A nanobody against a Chitinophaga response regulator

The starting design is a nanobody (VHH) with this sequence: EVQLVESGGGLVQPGGSLRLSCAASDYTLDDYAAGWYRQAPGKGREFVAAIFSFTFPYYADSVKGRFTISRDNSKNTVYLQMNSLRAEDTAVYYCAALVLEEKIEFYWGQGTQVTVSS

Its target is a response regulator transcription factor from Chitinophaga, possibly just one domain of it: MKRILVIEDDLLMIHVVELIIQKEGHHADLAYNGKEAAMLLGTYDYDLVIADLKLPFPYLDDLSAQLRNQRARRPMPVILVLPAYFVMDSISSWFGMEAEEIIIRPFSPVELTSKIQALLN

Backbone model:
Amino acid sequence: MKRILVIEDDLLMIHVVELIIQKEGHHADLAYNGKEAAMLLGTYDYDLVIADLKLPFPYLDDLSAQLRNQRARRPMPVILVLPAYFVMDSISSWFGMEAEEIIIRPFSPVELTSKIQALLN
Amino acid sequence: EVQLVESGGGLVQPGGSLRLSCAASDYTLDDYAAGWYRQAPGKGREFVAAIFSFTFPYYADSVKGRFTISRDNSKNTVYLQMNSLRAEDTAVYYCAALVLEEKIEFYWGQGTQVTVSS
Repeated sequence: MKRILVIEDDLLMIHVVELIIQKEGHHADLAYNGKEAAMLLGTYDYDLVIADLKLPFPYLDDLSAQLRNQRARRPMPVILVLPAYFVMDSISSWFGMEAEEIIIRPFSPVELTSKIQALLN
Repeated sequence: EVQLVESGGGLVQPGGSLRLSCAASDYTLDDYAAGWYRQAPGKGREFVAAIFSFTFPYYADSVKGRFTISRDNSKNTVYLQMNSLRAEDTAVYYCAALVLEEKIEFYWGQGTQVTVSS
């Protein structure tokens, strides 16, 4: 069992992602915004972060600092979920973090579970 | 393709009640997440309530205790019972579903107007 942080502001989507994670045998903590995500990252160690980023993203500086701090101590891969029209180069440098995987919306449950399995294996 | 049709909106006095319905065609709602969102004039769409097959319903704080989401699997319909209505509840109410087939996508109804006016 691994601990996964889901950052998603839509209440239907976040709970669907939680269900997908739970069916894979993992625990999901849910953050509905950047403030909650930064608090959780400051409290718990995570094995994976799934971030569905929408601009503007409040508390981005706090979130980026917490992500950087955990990644400096131990491996914590990041999956970014982005809309199809996003410019990829801007995203990777924009948060002060690197993502191991990118998923473009809309995505399939299989696509998400395959990325999770690859990164947590 | 999933089609969602809302009904039950209308004009009501403060303190009144309405029941919204969302009927789905070509798909079974009870296997997926479904919910209600609303949009007041000049504002963004905001979450109201969600119903899941795997957990208790969830509500926005502004409607907790006044609104109840439910479903009737025999009619493939999700309901929103709105009690103790207030002027700030005035909005277009949208039914939404997340379909988990090939892609996880939102499907939206056309909306039903709820107006709370004294």

The nanobody sits on a largely hydrophobic patch formed by a target helix and a neighbouring loop. Binder residues A33, F47, F52, L98 and F106 gather around target L11, L12, M13, H15 and V16, while binder Y37 hydrogen-bonds to target D10. In CDR3, K103, I104 and E105 run alongside target P106 to P109. Numbering is sequential along each chain, with no antibody scheme applied. All structures and binding effects here are computed predictions, not laboratory measurements.

Tell me plainly whether A96G with L100F helps or harms binding.

Result: Harms, and badly, in the prediction. In the binder's CDR3, A96 only grazes target L12, while L100 rests against target V16 and P109. The variant has no reliable placement on the target. Glycine may loosen the loop's base, or the ring may crowd the interface, but the two effects cannot be separated.

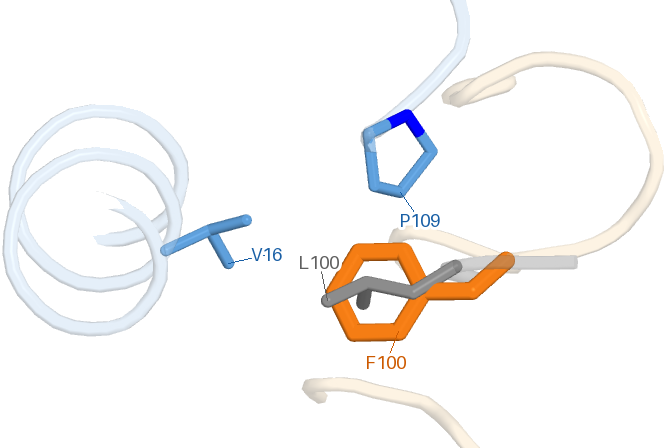
L100F beside target V16 and P109, with the old side chain gray, the new one orange and target residues blue. These views use one predicted model apiece and draw its polar contacts as dashes; the text counts only contacts that most of the models share.

Is E102F a neutral change as far as binding goes?

Result: Yes, it is predicted to be about neutral. The CDR3 glutamate skims target S108 and P109, and phenylalanine adds only a faint touch on F107. The position seems peripheral, and the swap is not kept.

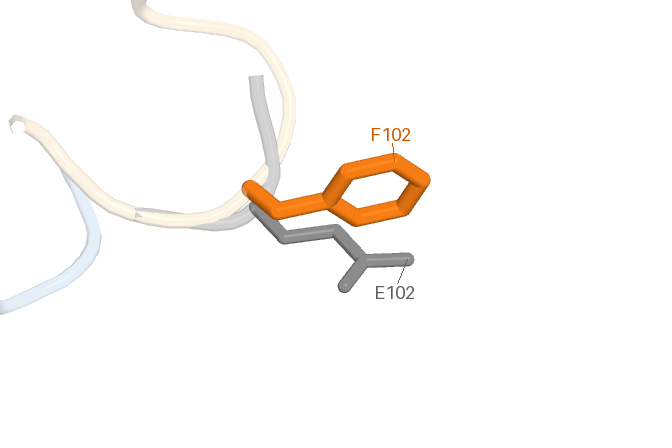
E102F, with no target residue near enough to be drawn.

Claim: the A50R plus E105T variant is a better binder than the running best. Agree or disagree?

Result: Disagree; its predicted binding is far worse. Binder A50 lies just within reach of target L12, and binder E105 leans on target P106. With both swapped, no convincing complex emerges. A long, charged arginine may suit the nonpolar helix face poorly, though neither swap is tested alone.

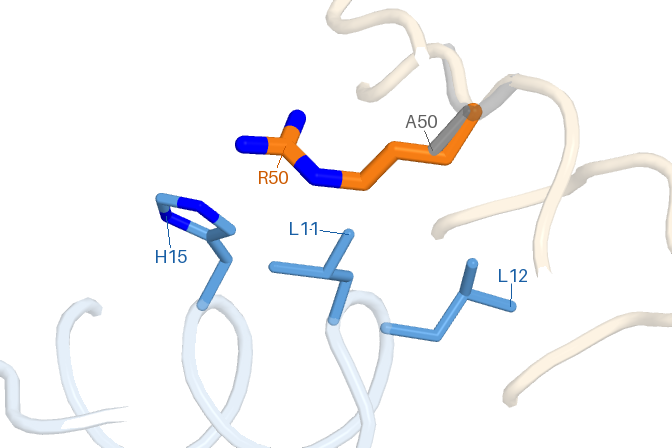
A50R laid onto the earlier design's pose, near target L11, L12 and H15.

Claim: the F106N variant and the running best bind the target about equally. True or false?

Result: False; the variant is predicted to bind worse. The CDR3 phenylalanine covers target D10 and L12, and with asparagine the binder's position becomes uncertain. A small polar amide is probably poor cover for the leucine.

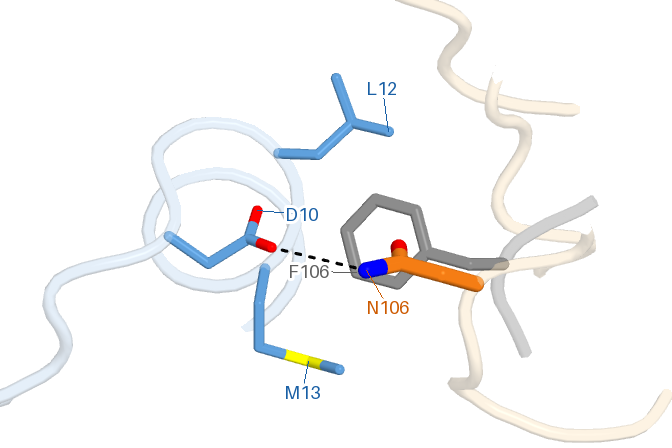
F106N with target D10, L12 and M13.

Does L98M strengthen or weaken the complex with the target?

Result: Weakens it, as modelled. Binder L98 nestles among target L12, M13 and V16, whereas the methionine variant finds no dependable fit. Both side chains are hydrophobic, so a branched, less flexible shape may matter here.

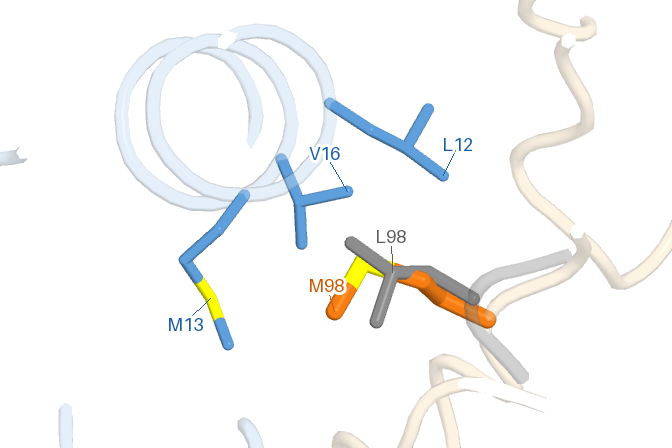
L98M with target L12, M13 and V16.

Is it true that F52T with E101F would leave binding unaffected?

Result: No, predicted binding drops sharply. In CDR2, F52 lies against target L12 and H15, while E101 in CDR3 hardly reaches target P109. The variant cannot be placed with confidence. Lost hydrophobic cover on the helix is a plausible cause, but either swap could be responsible.

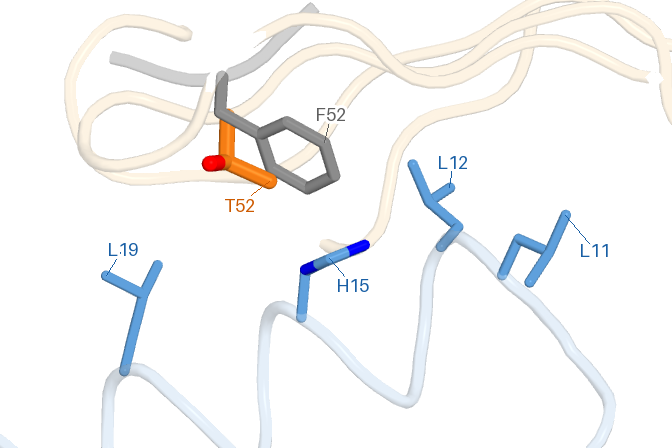
F52T with target L11, L12, H15 and L19.

Tell me plainly whether I104L helps or harms binding.

Result: Helps, by prediction, and this variant replaces the start as the running best. Leucine keeps isoleucine's contacts with target M13, V16, F107 and P109, along with the backbone-to-backbone hydrogen bond to F107, but gives up S108. Binder Y37 also shifts its packing from target L12 to D10. Moving the side chain's branch outward may suit this hydrophobic pocket, though the contacts alone do not explain the gain.

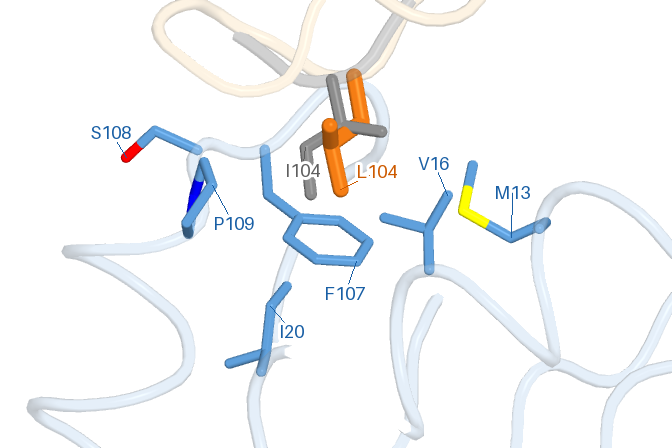
I104L among target M13, V16, I20, F107, S108 and P109.

Is F52L a neutral change as far as binding goes?

Result: No, it is predicted to be beneficial, and it joins I104L in the running best. Before the swap, F52 meets target L12, H15 and V16. Leucine trades L12 for L19, farther along the helix, and may follow that surface more closely than a flat ring does.

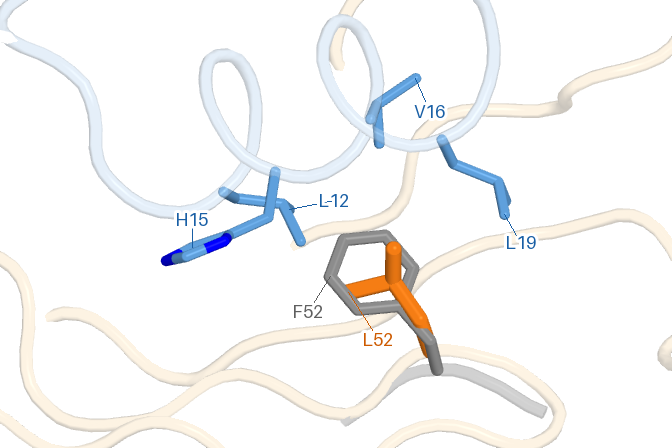
F52L with target L12, H15, V16 and L19.

Claim: the L104D variant is a better binder than the running best. Agree or disagree?

Result: Disagree; it is expected to bind far worse. Binder L104 occupies the pocket lined by target M13, V16, F107 and P109, and aspartate leaves no trustworthy arrangement of the two proteins. Burying a charge among nonpolar side chains is probably too costly.

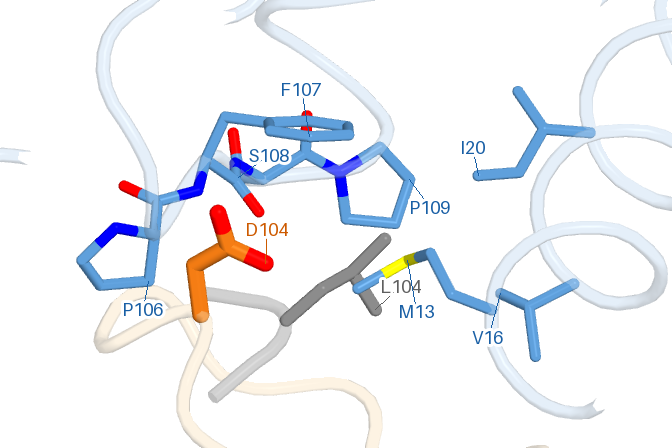
L104D laid onto the earlier design's pose, amid target residues including M13, V16, F107 and P109.

Claim: the F54L variant and the running best bind about equally. True or false?

Result: True, about equally in the prediction. F54 in CDR2 rests on target L19, which leucine merely brushes. That contact appears to contribute little, and F54 stays.

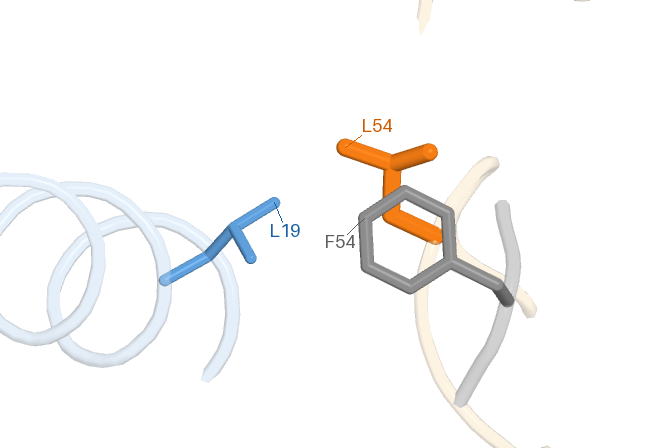
F54L beside target L19.

Does A34F with L98I strengthen or weaken the complex?

Result: Strengthens it, as computed, and both swaps are carried forward. Position 34 in CDR1 only grazes target L12 with either side chain. Isoleucine at 98 contacts target L12 and M13, just as leucine does in the preceding design. The contacts offer no explanation, and neither swap can take the credit alone.

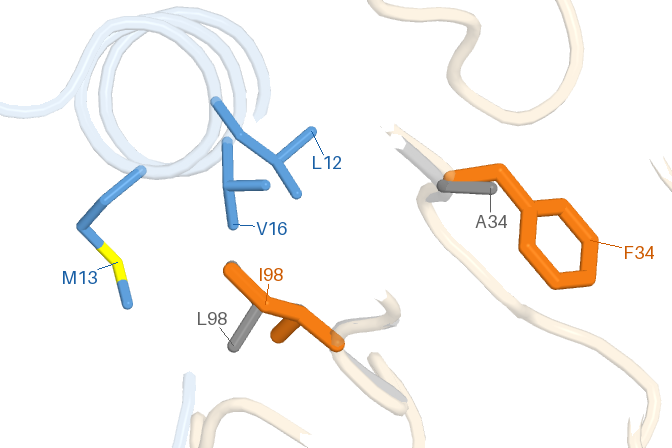
L98I and A34F with target L12, M13 and V16.

Is it true that T55I with I98T would leave binding unaffected?

Result: No, modelled binding falls steeply. Binder position 55 loses its faint touch on target L19. Threonine at 98 lets go of target L12 and M13 and only skims V16. Threonine is branched like isoleucine but smaller and polar, which suggests that lost hydrophobic packing matters, although T55I may share the blame.

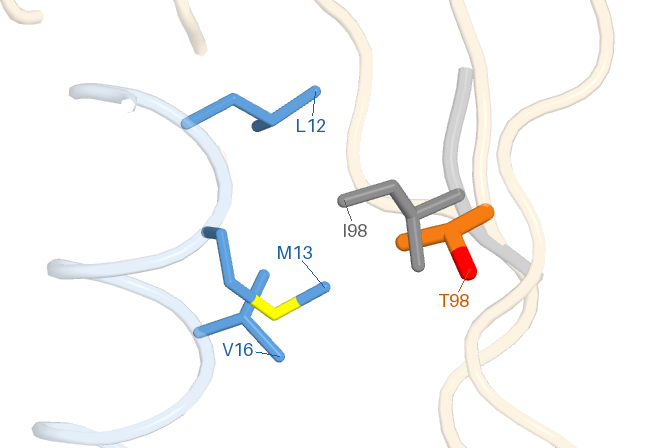
I98T with target L12, M13 and V16.

Tell me plainly whether G35L helps or harms binding.

Result: Harms, with a large predicted loss. Binder G35 makes glancing contact with target L12, and the leucine variant has no well-defined docking position. The absence of a side chain probably leaves room for the target's leucine.

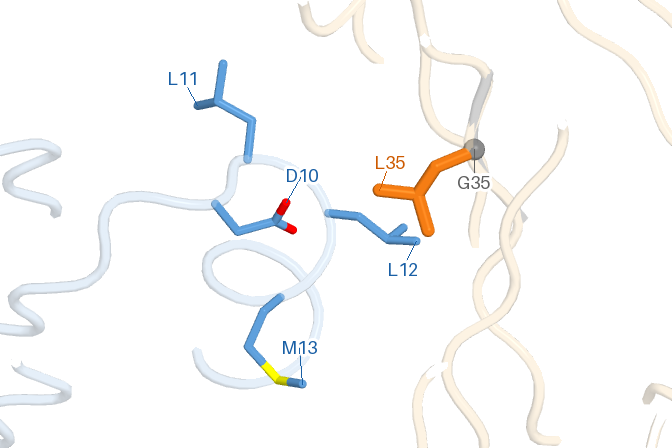
G35L laid onto the earlier design's pose, near target D10, L11, L12 and M13.

Is L104Y a neutral change as far as binding goes?

Result: No, it is predicted to be strongly detrimental. Tyrosine retains leucine's pocket contacts and backbone hydrogen bond, and even reaches target I20. However, binder K103 loses its salt bridge to target E111. The larger ring may displace the loop or bury its hydroxyl unfavorably, so added contact need not mean a better fit.

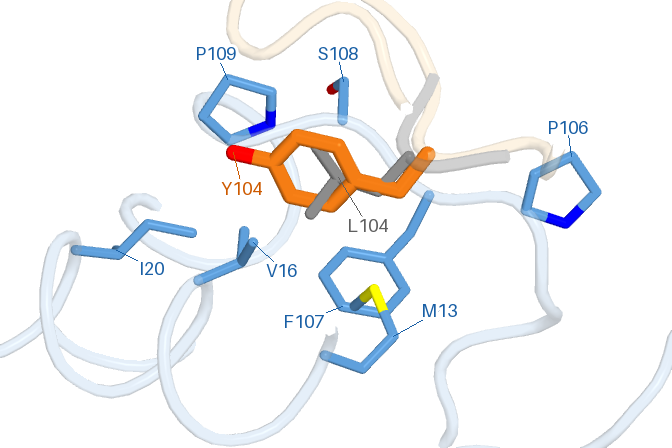
L104Y amid target residues including M13, V16, I20, F107 and P109.

Claim: the F106M variant is a better binder than the running best. Agree or disagree?

Result: Disagree; predicted binding is about equal, so F106 stays. The ring spans target D10, L12 and M13, whereas methionine keeps only L12, and binder Y37 gains a hydrogen bond to that leucine's backbone. Set beside the earlier asparagine variant, this suggests that nonpolar cover for L12 matters more than aromaticity.

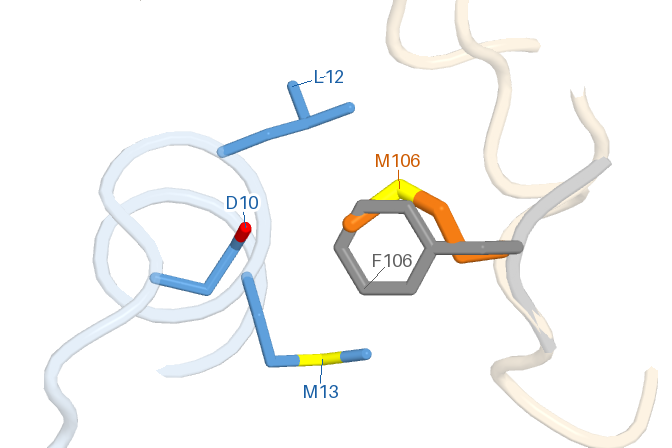
F106M with target D10, L12 and M13.

Claim: the L104S variant and the running best bind about equally. True or false?

Result: False; the variant is computed to bind far worse and has no credible bound position. Serine could in principle make the same backbone hydrogen bond, but it is probably too small and polar to replace leucine against target M13, V16, F107 and P109.

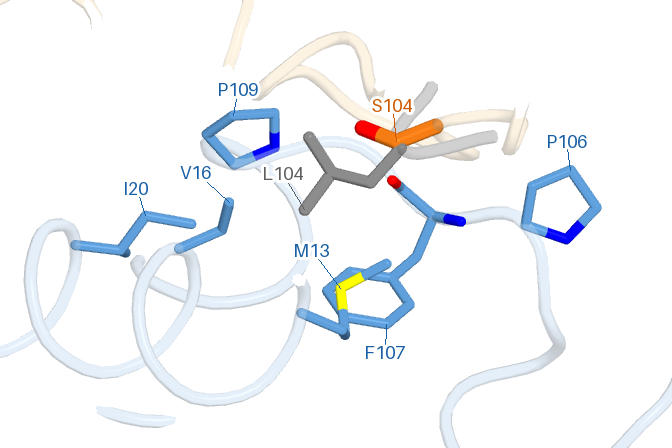
L104S laid onto the earlier design's pose, amid target residues including M13, V16, F107 and P109.

The best design overall carries A34F, F52L, L98I and I104L: EVQLVESGGGLVQPGGSLRLSCAASDYTLDDYAFGWYRQAPGKGREFVAAILSFTFPYYADSVKGRFTISRDNSKNTVYLQMNSLRAEDTAVYYCAAIVLEEKLEFYWGQGTQVTVSS

It is predicted to bind far better than the start, with moderate confidence in the modelled interface.

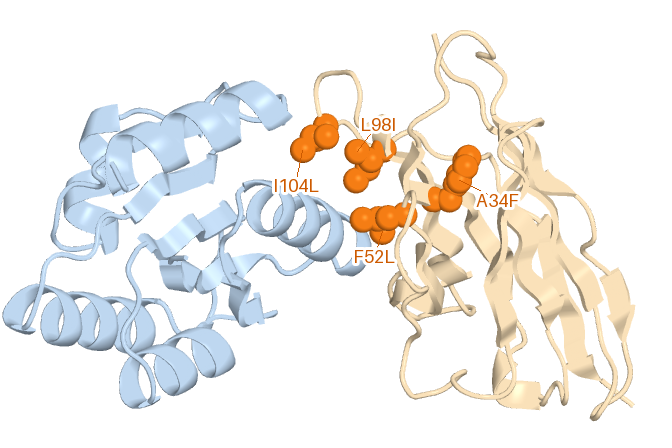
The whole final complex, with the target pale blue, the binder pale orange and side chains that differ from the start as orange spheres.

What does this target want from a binder? The predictions favor medium-sized, branched hydrophobic side chains along its helix and the adjoining pocket. Binder L104 fills the space between target M13, V16, F107 and P109 while pairing its backbone with F107. Binder L52 covers target H15, V16 and L19, and binder I98, favored in company with F34, covers target L12 and M13. Binder position 106 accepts phenylalanine or methionine over target L12. Around this core, the favored design keeps the hydrogen bond from binder Y37 to target D10 and the salt bridge from binder K103 to target E111.

On the binder, the predictions disfavor aspartate, serine or tyrosine at 104, asparagine at 106, methionine at 98 and leucine's bulk at 35. They also argue against threonine at 52 or 98, arginine at 50 and phenylalanine at 100, though less firmly, since each appears only alongside another swap.